Mutations in a nanobody designed against an antibiotic biosynthesis monooxygenase

Target, antibiotic biosynthesis monooxygenase from Pseudomonadota: MTIGVVAKLKIKAGHEKEFETVFGELQAAVRANEPGTKQYDLFRSKTDPQTYVVMEQYADAAALDAHRKMPHMAATGPKLMPLLDGAPVIEASDKIS

Starting nanobody, numbered sequentially along the chain: EVQLVESGGGLVQPGGSLRLSCAASGRTSDTNYMGWFRQAPGQEREFVALIATSGGTTDYSDSAKGRFTISRDNAKNTVYLQMNSLKPEDTGVYFCAALIDWRTQPDYWGQGTQVTVSS

Predicted starting complex, target first:
Amino acid sequence: MTIGVVAKLKIKAGHEKEFETVFGELQAAVRANEPGTKQYDLFRSKTDPQTYVVMEQYADAAALDAHRKMPHMAATGPKLMPLLDGAPVIEASDKIS
Amino acid sequence: EVQLVESGGGLVQPGGSLRLSCAASGRTSDTNYMGWFRQAPGQEREFVALIATSGGTTDYSDSAKGRFTISRDNAKNTVYLQMNSLKPEDTGVYFCAALIDWRTQPDYWGQGTQVTVSS
Repeated sequence: MTIGVVAKLKIKAGHEKEFETVFGELQAAVRANEPGTKQYDLFRSKTDPQTYVVMEQYADAAALDAHRKMPHMAATGPKLMPLLDGAPVIEASDKIS
Repeated sequence: EVQLVESGGGLVQPGGSLRLSCAASGRTSDTNYMGWFRQAPGQEREFVALIATSGGTTDYSDSAKGRFTISRDNAKNTVYLQMNSLKPEDTGVYFCAALIDWRTQPDYWGQGTQVTVSS
């Protein structure tokens, strides 16, 4: 069962470009090394320029579990945590159609 | 499977200090973060502090900043929380937690250690 994940991230004012750069490195690593990750895209809110949404799709629960455990995820967390304005808001859902 | 065992809780007067310890065992290779949460009676667990197991990056709740310090002994798979300038509001059960992914709820919890700060 395909799993969709929406992650909403608010970035500290003035750090948006650094966030986008770090995220781009993560995204490239995900796309190169995670065949089970079908979507990993960054969106910026049209109403709040400090808010971003990551839209993610995983082939199944095992693919999501593998993504969470990848070395590039572990390496990226410490780079992103200082840039966030508050905790991420994460929603995981089953694909229905 | 990861097991987390907390120690170091107790009764302390306001302004005092305590050092909590959390020993991790089991299959810890996938746990990239360790941290502390606390829970007062009738309330939800609240975040206190987090440390990355690689690189040592830390994060703190607003209530912990400046008073609490999280640290890690990689050789022992042990995380510490040094709590200074304790206040009655810090009273609660302190839970060690381990996370695979810093974005989500903890994947593993300890059983908790009681910290009581009474005037």

All structures here are predictions, and every binding outcome is computed from their interfaces rather than measured.

1. Glutamate in place of Asp30 (CDR1), with alanine in place of Asp59 (CDR2), is predicted to improve binding. Asp59 only grazes the target's Met81, whereas alanine rests against target Pro78 and Pro82, a nonpolar surface that plausibly suits a methyl group better than a carboxylate. Glu30 gives up the salt bridge to target Lys69, and CDR3 loses its contacts from Ile100, Thr104 and Asp107 to target Arg68. Neither mutation can be credited separately, and both enter the incumbent, the best design so far.

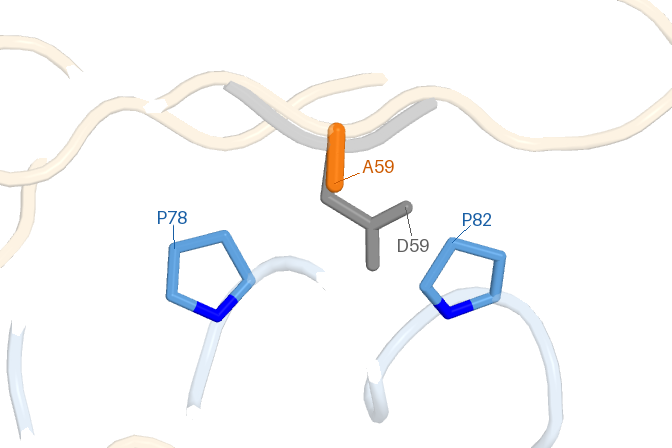
Alanine in place of Asp59 near target Pro78 and Pro82, with the old binder laid onto the new pose, the old side chain gray, the new one orange and target residues blue. Dashes in these pictures mark polar contacts in a single prediction; the text follows the consensus of the predictions, so the two can differ.

2. Tyrosine in place of Thr57 (CDR2) leaves predicted binding about the same. Threonine lies against the target's Pro78, while the larger ring reaches Ala74 and Ala75 instead. One nonpolar contact seems simply to replace another, and the incumbent keeps threonine.

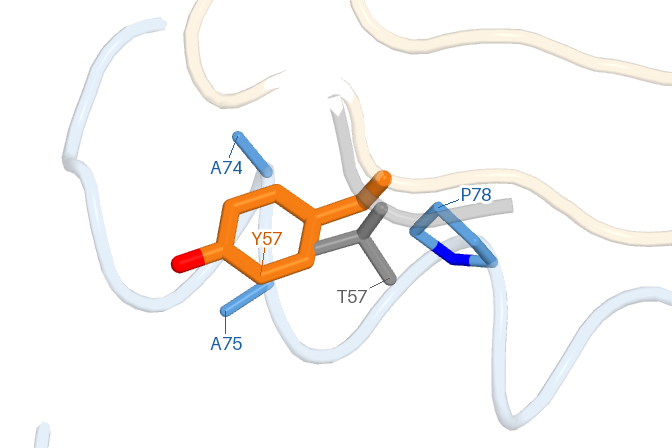
Tyrosine in place of Thr57, with target Ala74, Ala75 and Pro78.

3. Glycine in place of Tyr33 (CDR1) is predicted to impair binding severely. The tyrosine hydrogen-bonds to the backbone of target Met73 and packs against Ala74 and Pro78 in the same helical stretch. Glycine has no side chain for either role, and the variant cannot be placed on the target with confidence. Tyr33, apparently an anchor, stays.

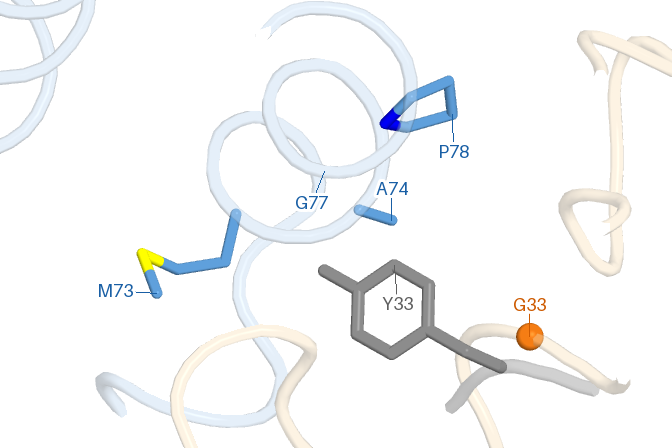
Glycine in place of Tyr33, with target Met73, Ala74, Gly77 and Pro78.

4. This variant has phenylalanine in place of Tyr33 and valine in place of Arg103 (CDR3), and is predicted to impair binding. Phenylalanine still packs on the target's Ala74 and Pro78 and adds Gly77, but lacks the hydroxyl to bond with Met73. Valine cannot replace the arginine's salt bridge to target Glu56, and only brushes Ile90 and its surroundings. Either lost polar contact could be responsible, and both mutations are dropped.

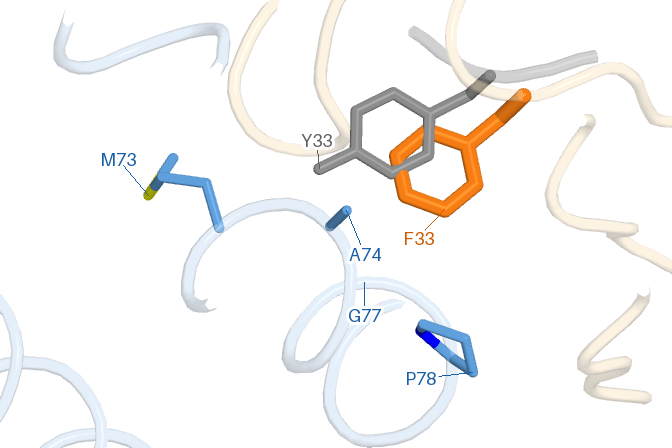
Phenylalanine in place of Tyr33, with target Met73, Ala74, Gly77 and Pro78.

5. With lysine in place of Arg103 and serine in place of Thr104, both in CDR3, binding is predicted to improve greatly. Lysine preserves the salt bridge to the target's Glu56 and packs against Ala7 rather than Ile90, so its slimmer tip may fit better among these strand residues. Serine, like threonine, makes only glancing contact. The binder's Trp102 also reaches target Leu26, and Ile100 regains target Arg68. The gain belongs to the pair, which joins the incumbent.

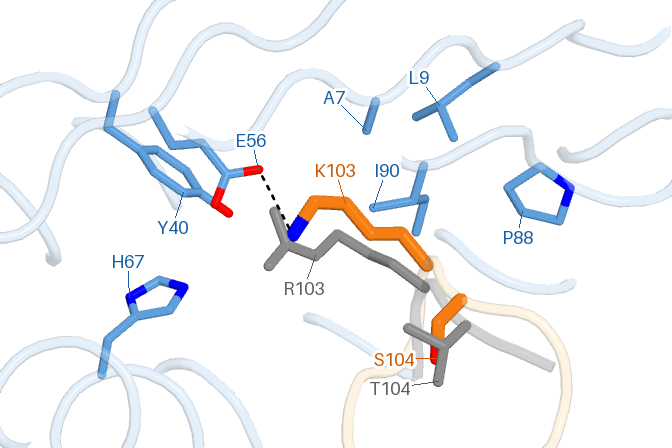
Lysine in place of Arg103 and serine in place of Thr104, with target Ala7, Leu9, Tyr40, Glu56, His67, Pro88 and Ile90.

6. Glycine in place of Asn32 (CDR1) is predicted to impair binding sharply. Asparagine only skims the target's Arg68 and Lys69, so its direct contacts do not explain the size of the effect. Glycine may loosen the loop that presents Tyr33, which forms new backbone hydrogen bonds while the binder's Ala52 and Thr57 lose target Ala74 and Ala75. Asn32 is retained.

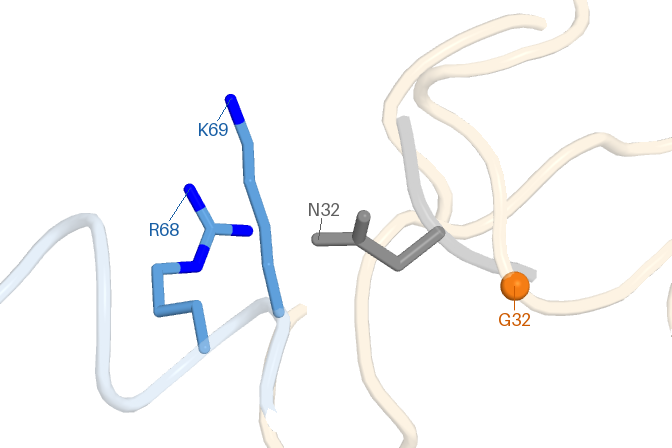
Glycine in place of Asn32, with target Arg68 and Lys69.

7. Proline in place of Gln105 (CDR3) is predicted to improve binding, and is carried forward. Glutamine touches the target's Ala87 and Pro88, and proline only Pro88, but its neighbours gain: Lys103 now packs on target Leu9 and Val54, and Ser104 on target Ile90. Proline restricts the backbone and may hold CDR3 in a shape that seats these residues.

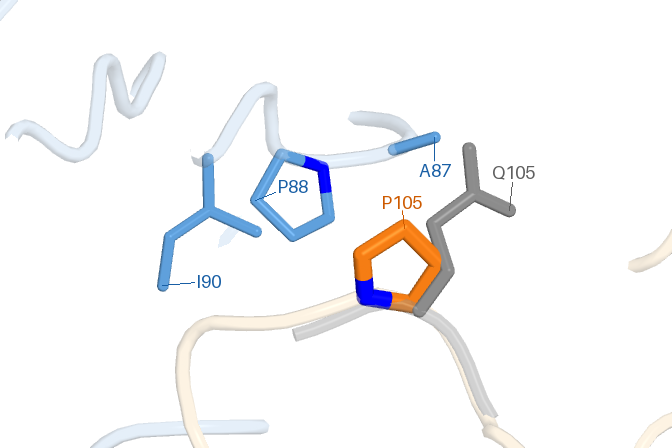
Proline in place of Gln105, with target Ala87, Pro88 and Ile90.

8. Arginine in place of Lys103, together with phenylalanine in place of Ser104, is predicted to impair binding greatly. Arginine keeps the salt bridge to the target's Glu56 and adds a hydrogen bond to His67, but trades Ala7, Leu9 and Val54 for Ile90. Phenylalanine, like serine, packs only on Ile90. The binder's Trp102 loses target Phe19 and Phe23, suggesting that the bulkier pair keeps the loop from settling. The incumbent stands.

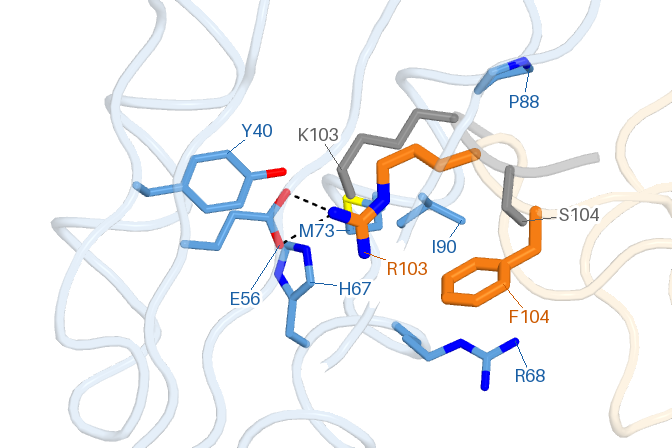
Arginine in place of Lys103 and phenylalanine in place of Ser104, with target Tyr40, Glu56, His67, Arg68, Met73, Pro88 and Ile90.

9. For leucine in place of Tyr33, the prediction is impaired binding. Leucine cannot hydrogen-bond to the target's Met73, and makes only faint contact with Gly77 and Pro78, where the ring packs. The binder's Glu30 gains a salt bridge to target Lys69, but Trp102 loses target Phe19 and Phe23. Nonpolar bulk alone appears insufficient, and tyrosine remains.

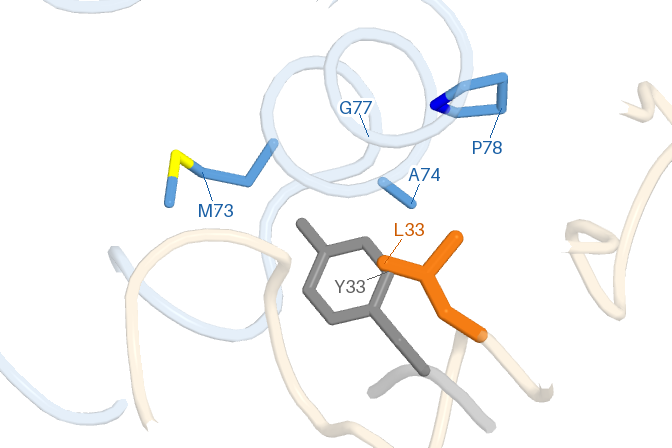
Leucine in place of Tyr33, with target Met73, Ala74, Gly77 and Pro78.

10. Glutamate in place of Tyr33 and asparagine in place of Ser104 together are predicted to impair binding markedly. Glutamate loses the hydrogen bond to the target's Met73 and hardly meets the helix, whose nonpolar surface offers a carboxylate little. Asparagine keeps target Ile90 and adds Arg68. Earlier variants make position 33 the likelier cause, though it is not isolated here. Neither mutation is kept.

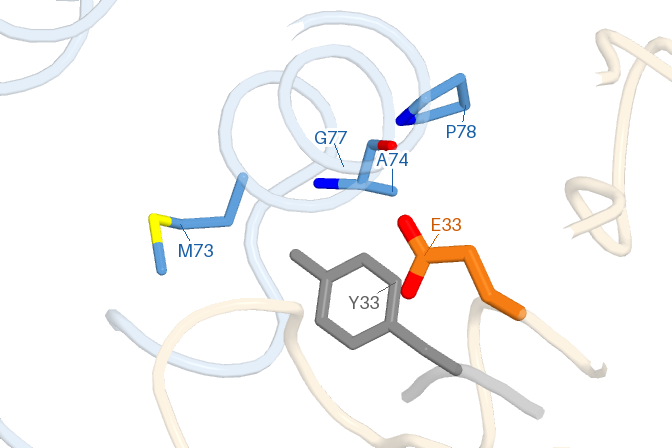
Glutamate in place of Tyr33, with target Met73, Ala74, Gly77 and Pro78.

11. Binding is predicted to improve with isoleucine in place of Leu50 (CDR2). Both side chains pack against the target's Pro78 and Met81, while Met81 gains contact with the binder's Trp102 and loses it with framework Phe37. The contacts say little about the cause, though branching nearer the backbone may fit this patch more snugly. This variant becomes the incumbent.

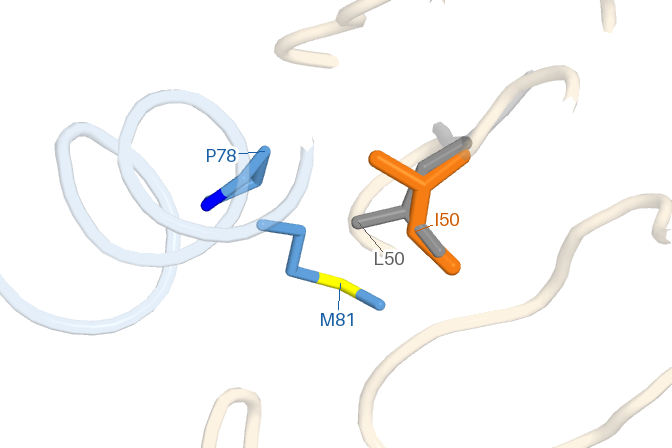
Isoleucine in place of Leu50, with target Pro78 and Met81.

12. Phenylalanine in place of Tyr33, combined with tyrosine in place of Asp101 (CDR3), is predicted to impair binding strongly. Tyr101 removes a negative charge near the target's Glu56, hydrogen-bonds to His67 and packs on Arg68 and Met73. However, Phe33 lacks the bond to the Met73 backbone, and the binder's Trp102 loses target Leu9, Phe19 and Phe23. These losses seem to outweigh the new contacts, and the pair is set aside.

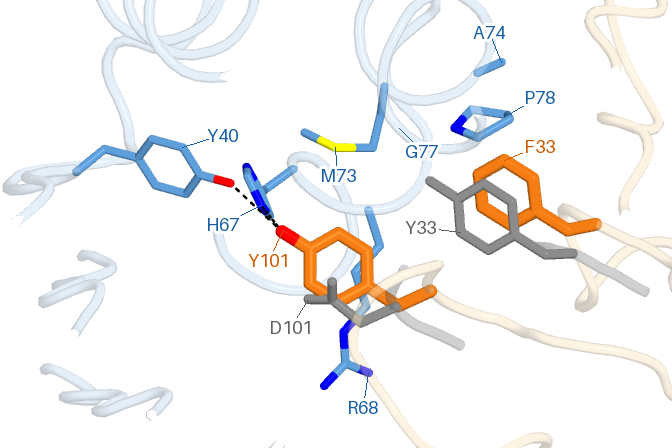
Phenylalanine in place of Tyr33 and tyrosine in place of Asp101, with target Tyr40, His67, Arg68, Met73, Ala74, Gly77 and Pro78.

13. Isoleucine in place of Pro105 is predicted to impair binding substantially. Proline packs on the target's Pro88, whereas isoleucine only brushes it and Ala87, and the binder's Trp102 loses target Leu9 and Phe19. This supports the idea that proline contributes loop shape more than hydrophobicity. The incumbent keeps it.

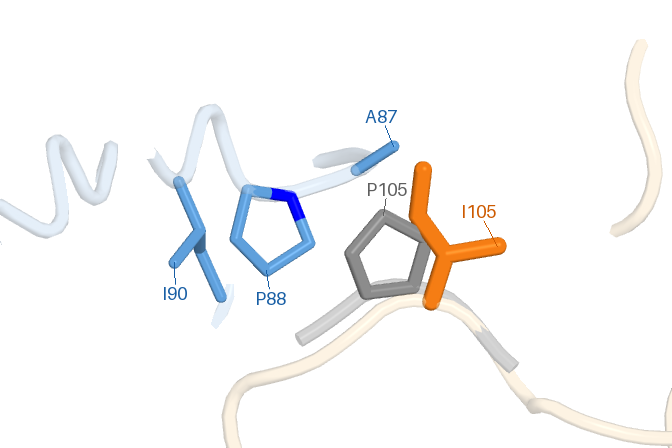
Isoleucine in place of Pro105, with target Ala87, Pro88 and Ile90.

14. With glutamate in place of Asp101, binding is predicted to be greatly impaired. The longer side chain exchanges the seemingly unfavorable approach to target Glu56 for a salt bridge with target Arg68. Yet the pose shifts: the binder's Tyr33 loses its hold on target Met73 and Pro78, and framework Phe47 leaves target Met81. The new ion pair apparently does not repay that displacement, so aspartate stays.

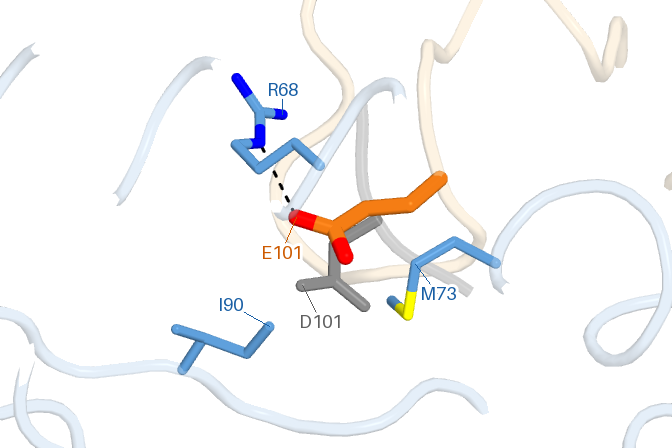
Glutamate in place of Asp101, with target Arg68, Met73 and Ile90.

15. Aspartate in place of Ser29 (CDR1) makes no appreciable difference to predicted binding. Serine hydrogen-bonds through its backbone to the target's Lys69, while aspartate scarcely reaches that residue and forms no salt bridge. This contact seems to matter little, and the incumbent is unchanged.

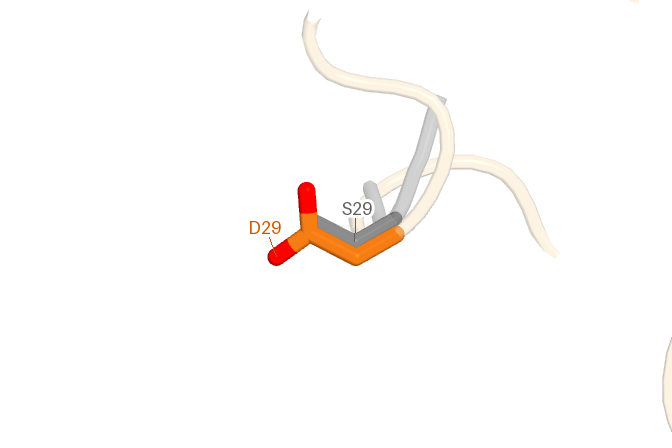
Aspartate in place of Ser29, with no target residue close enough to be drawn.

16. Asparagine in place of both Ser29 and Asp101 is predicted to impair binding severely. Asn29 has no lasting target contact, and Asn101, though free of the charge near target Glu56, merely grazes Arg68 and Met73. The binder's Ala52, Thr57 and Ile100 lose target Ala74, Ala75 and Arg68, respectively. Since position 29 tolerates aspartate, position 101 is the likelier cause, although the contacts do not show why it would need its charge. Both mutations are discarded.

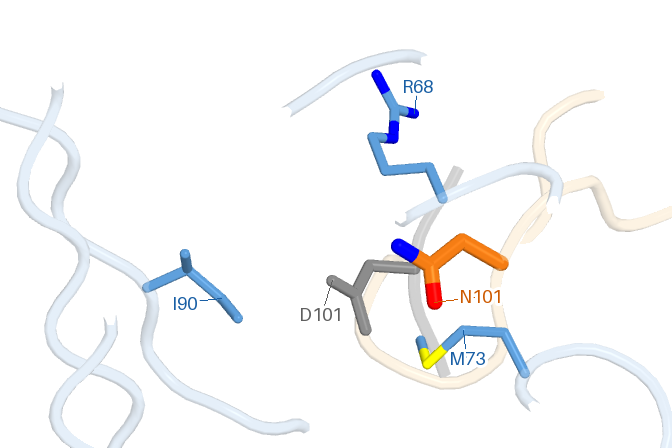
Asparagine in place of Asp101, with target Arg68, Met73 and Ile90.

17. A variant with alanine in place of Thr57 and valine in place of Pro105 is predicted to impair binding greatly. Alanine gives up threonine's packing on the target's Ala75 and Pro78, and valine only skims target Ala87 and Pro88. The binder's Trp102 loses target Phe19 and Phe23, resembling the effect of isoleucine at 105, though both mutations may contribute. Neither is adopted.

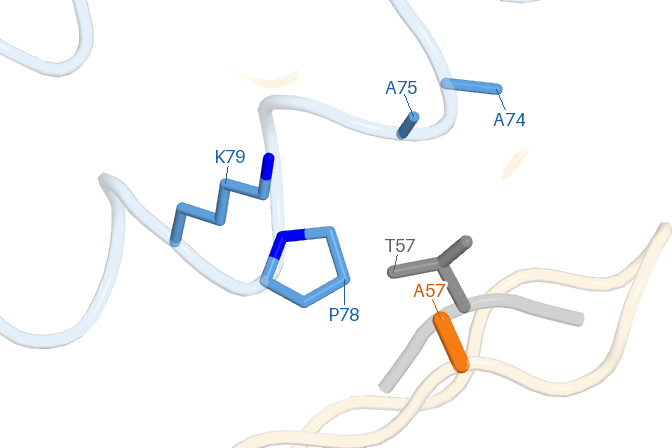
Alanine in place of Thr57, with target Ala74, Ala75, Pro78 and Lys79.

The best design overall is variant 11, carrying Glu30, Ile50, Ala59, Lys103, Ser104 and Pro105. Its interface is modelled with confidence, and it is predicted to bind far better than the starting nanobody.

Final sequence: EVQLVESGGGLVQPGGSLRLSCAASGRTSETNYMGWFRQAPGQEREFVAIIATSGGTTAYSDSAKGRFTISRDNAKNTVYLQMNSLKPEDTGVYFCAALIDWKSPPDYWGQGTQVTVSS

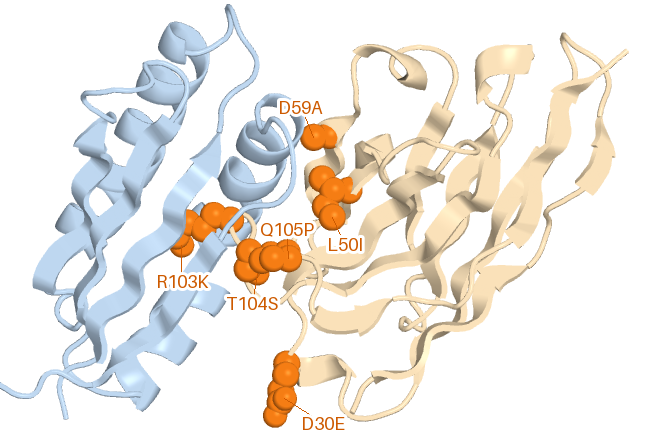
The whole final complex, with the target pale blue, the binder pale orange and side chains that differ from the start as orange spheres.

Against this target, the predictions favor a CDR3 that seats a large aromatic, Trp102, among the target's Leu9, Phe19, Phe23, Leu26, Leu80 and Met81. Trp102 is never mutated, but many impaired variants lose some of these contacts. Beside it, they favor a slim cation, Lys103, which pairs with target Glu56 and packs on Ala7, Leu9 and Val54, followed by a small residue at 104 and a rigid proline at 105.

Along the target's helical stretch from Met73 to Pro82, the binder's position 33 does best with tyrosine, which supplies both a ring and a hydrogen bond. Compact side chains on the binder (Ile50, Ala52, Thr57 and Ala59) cover the nonpolar surface, while positions 29 and 57 each tolerate at least one alternative.

The predictions disfavor glycine at binder positions 32 and 33, branched aliphatic residues in place of Pro105, added bulk at 103 and 104 together, and replacing Asp101, despite its proximity to target Glu56. New salt bridges to the target's Arg68 or Lys69 do not appear worth disturbing Tyr33 or Trp102.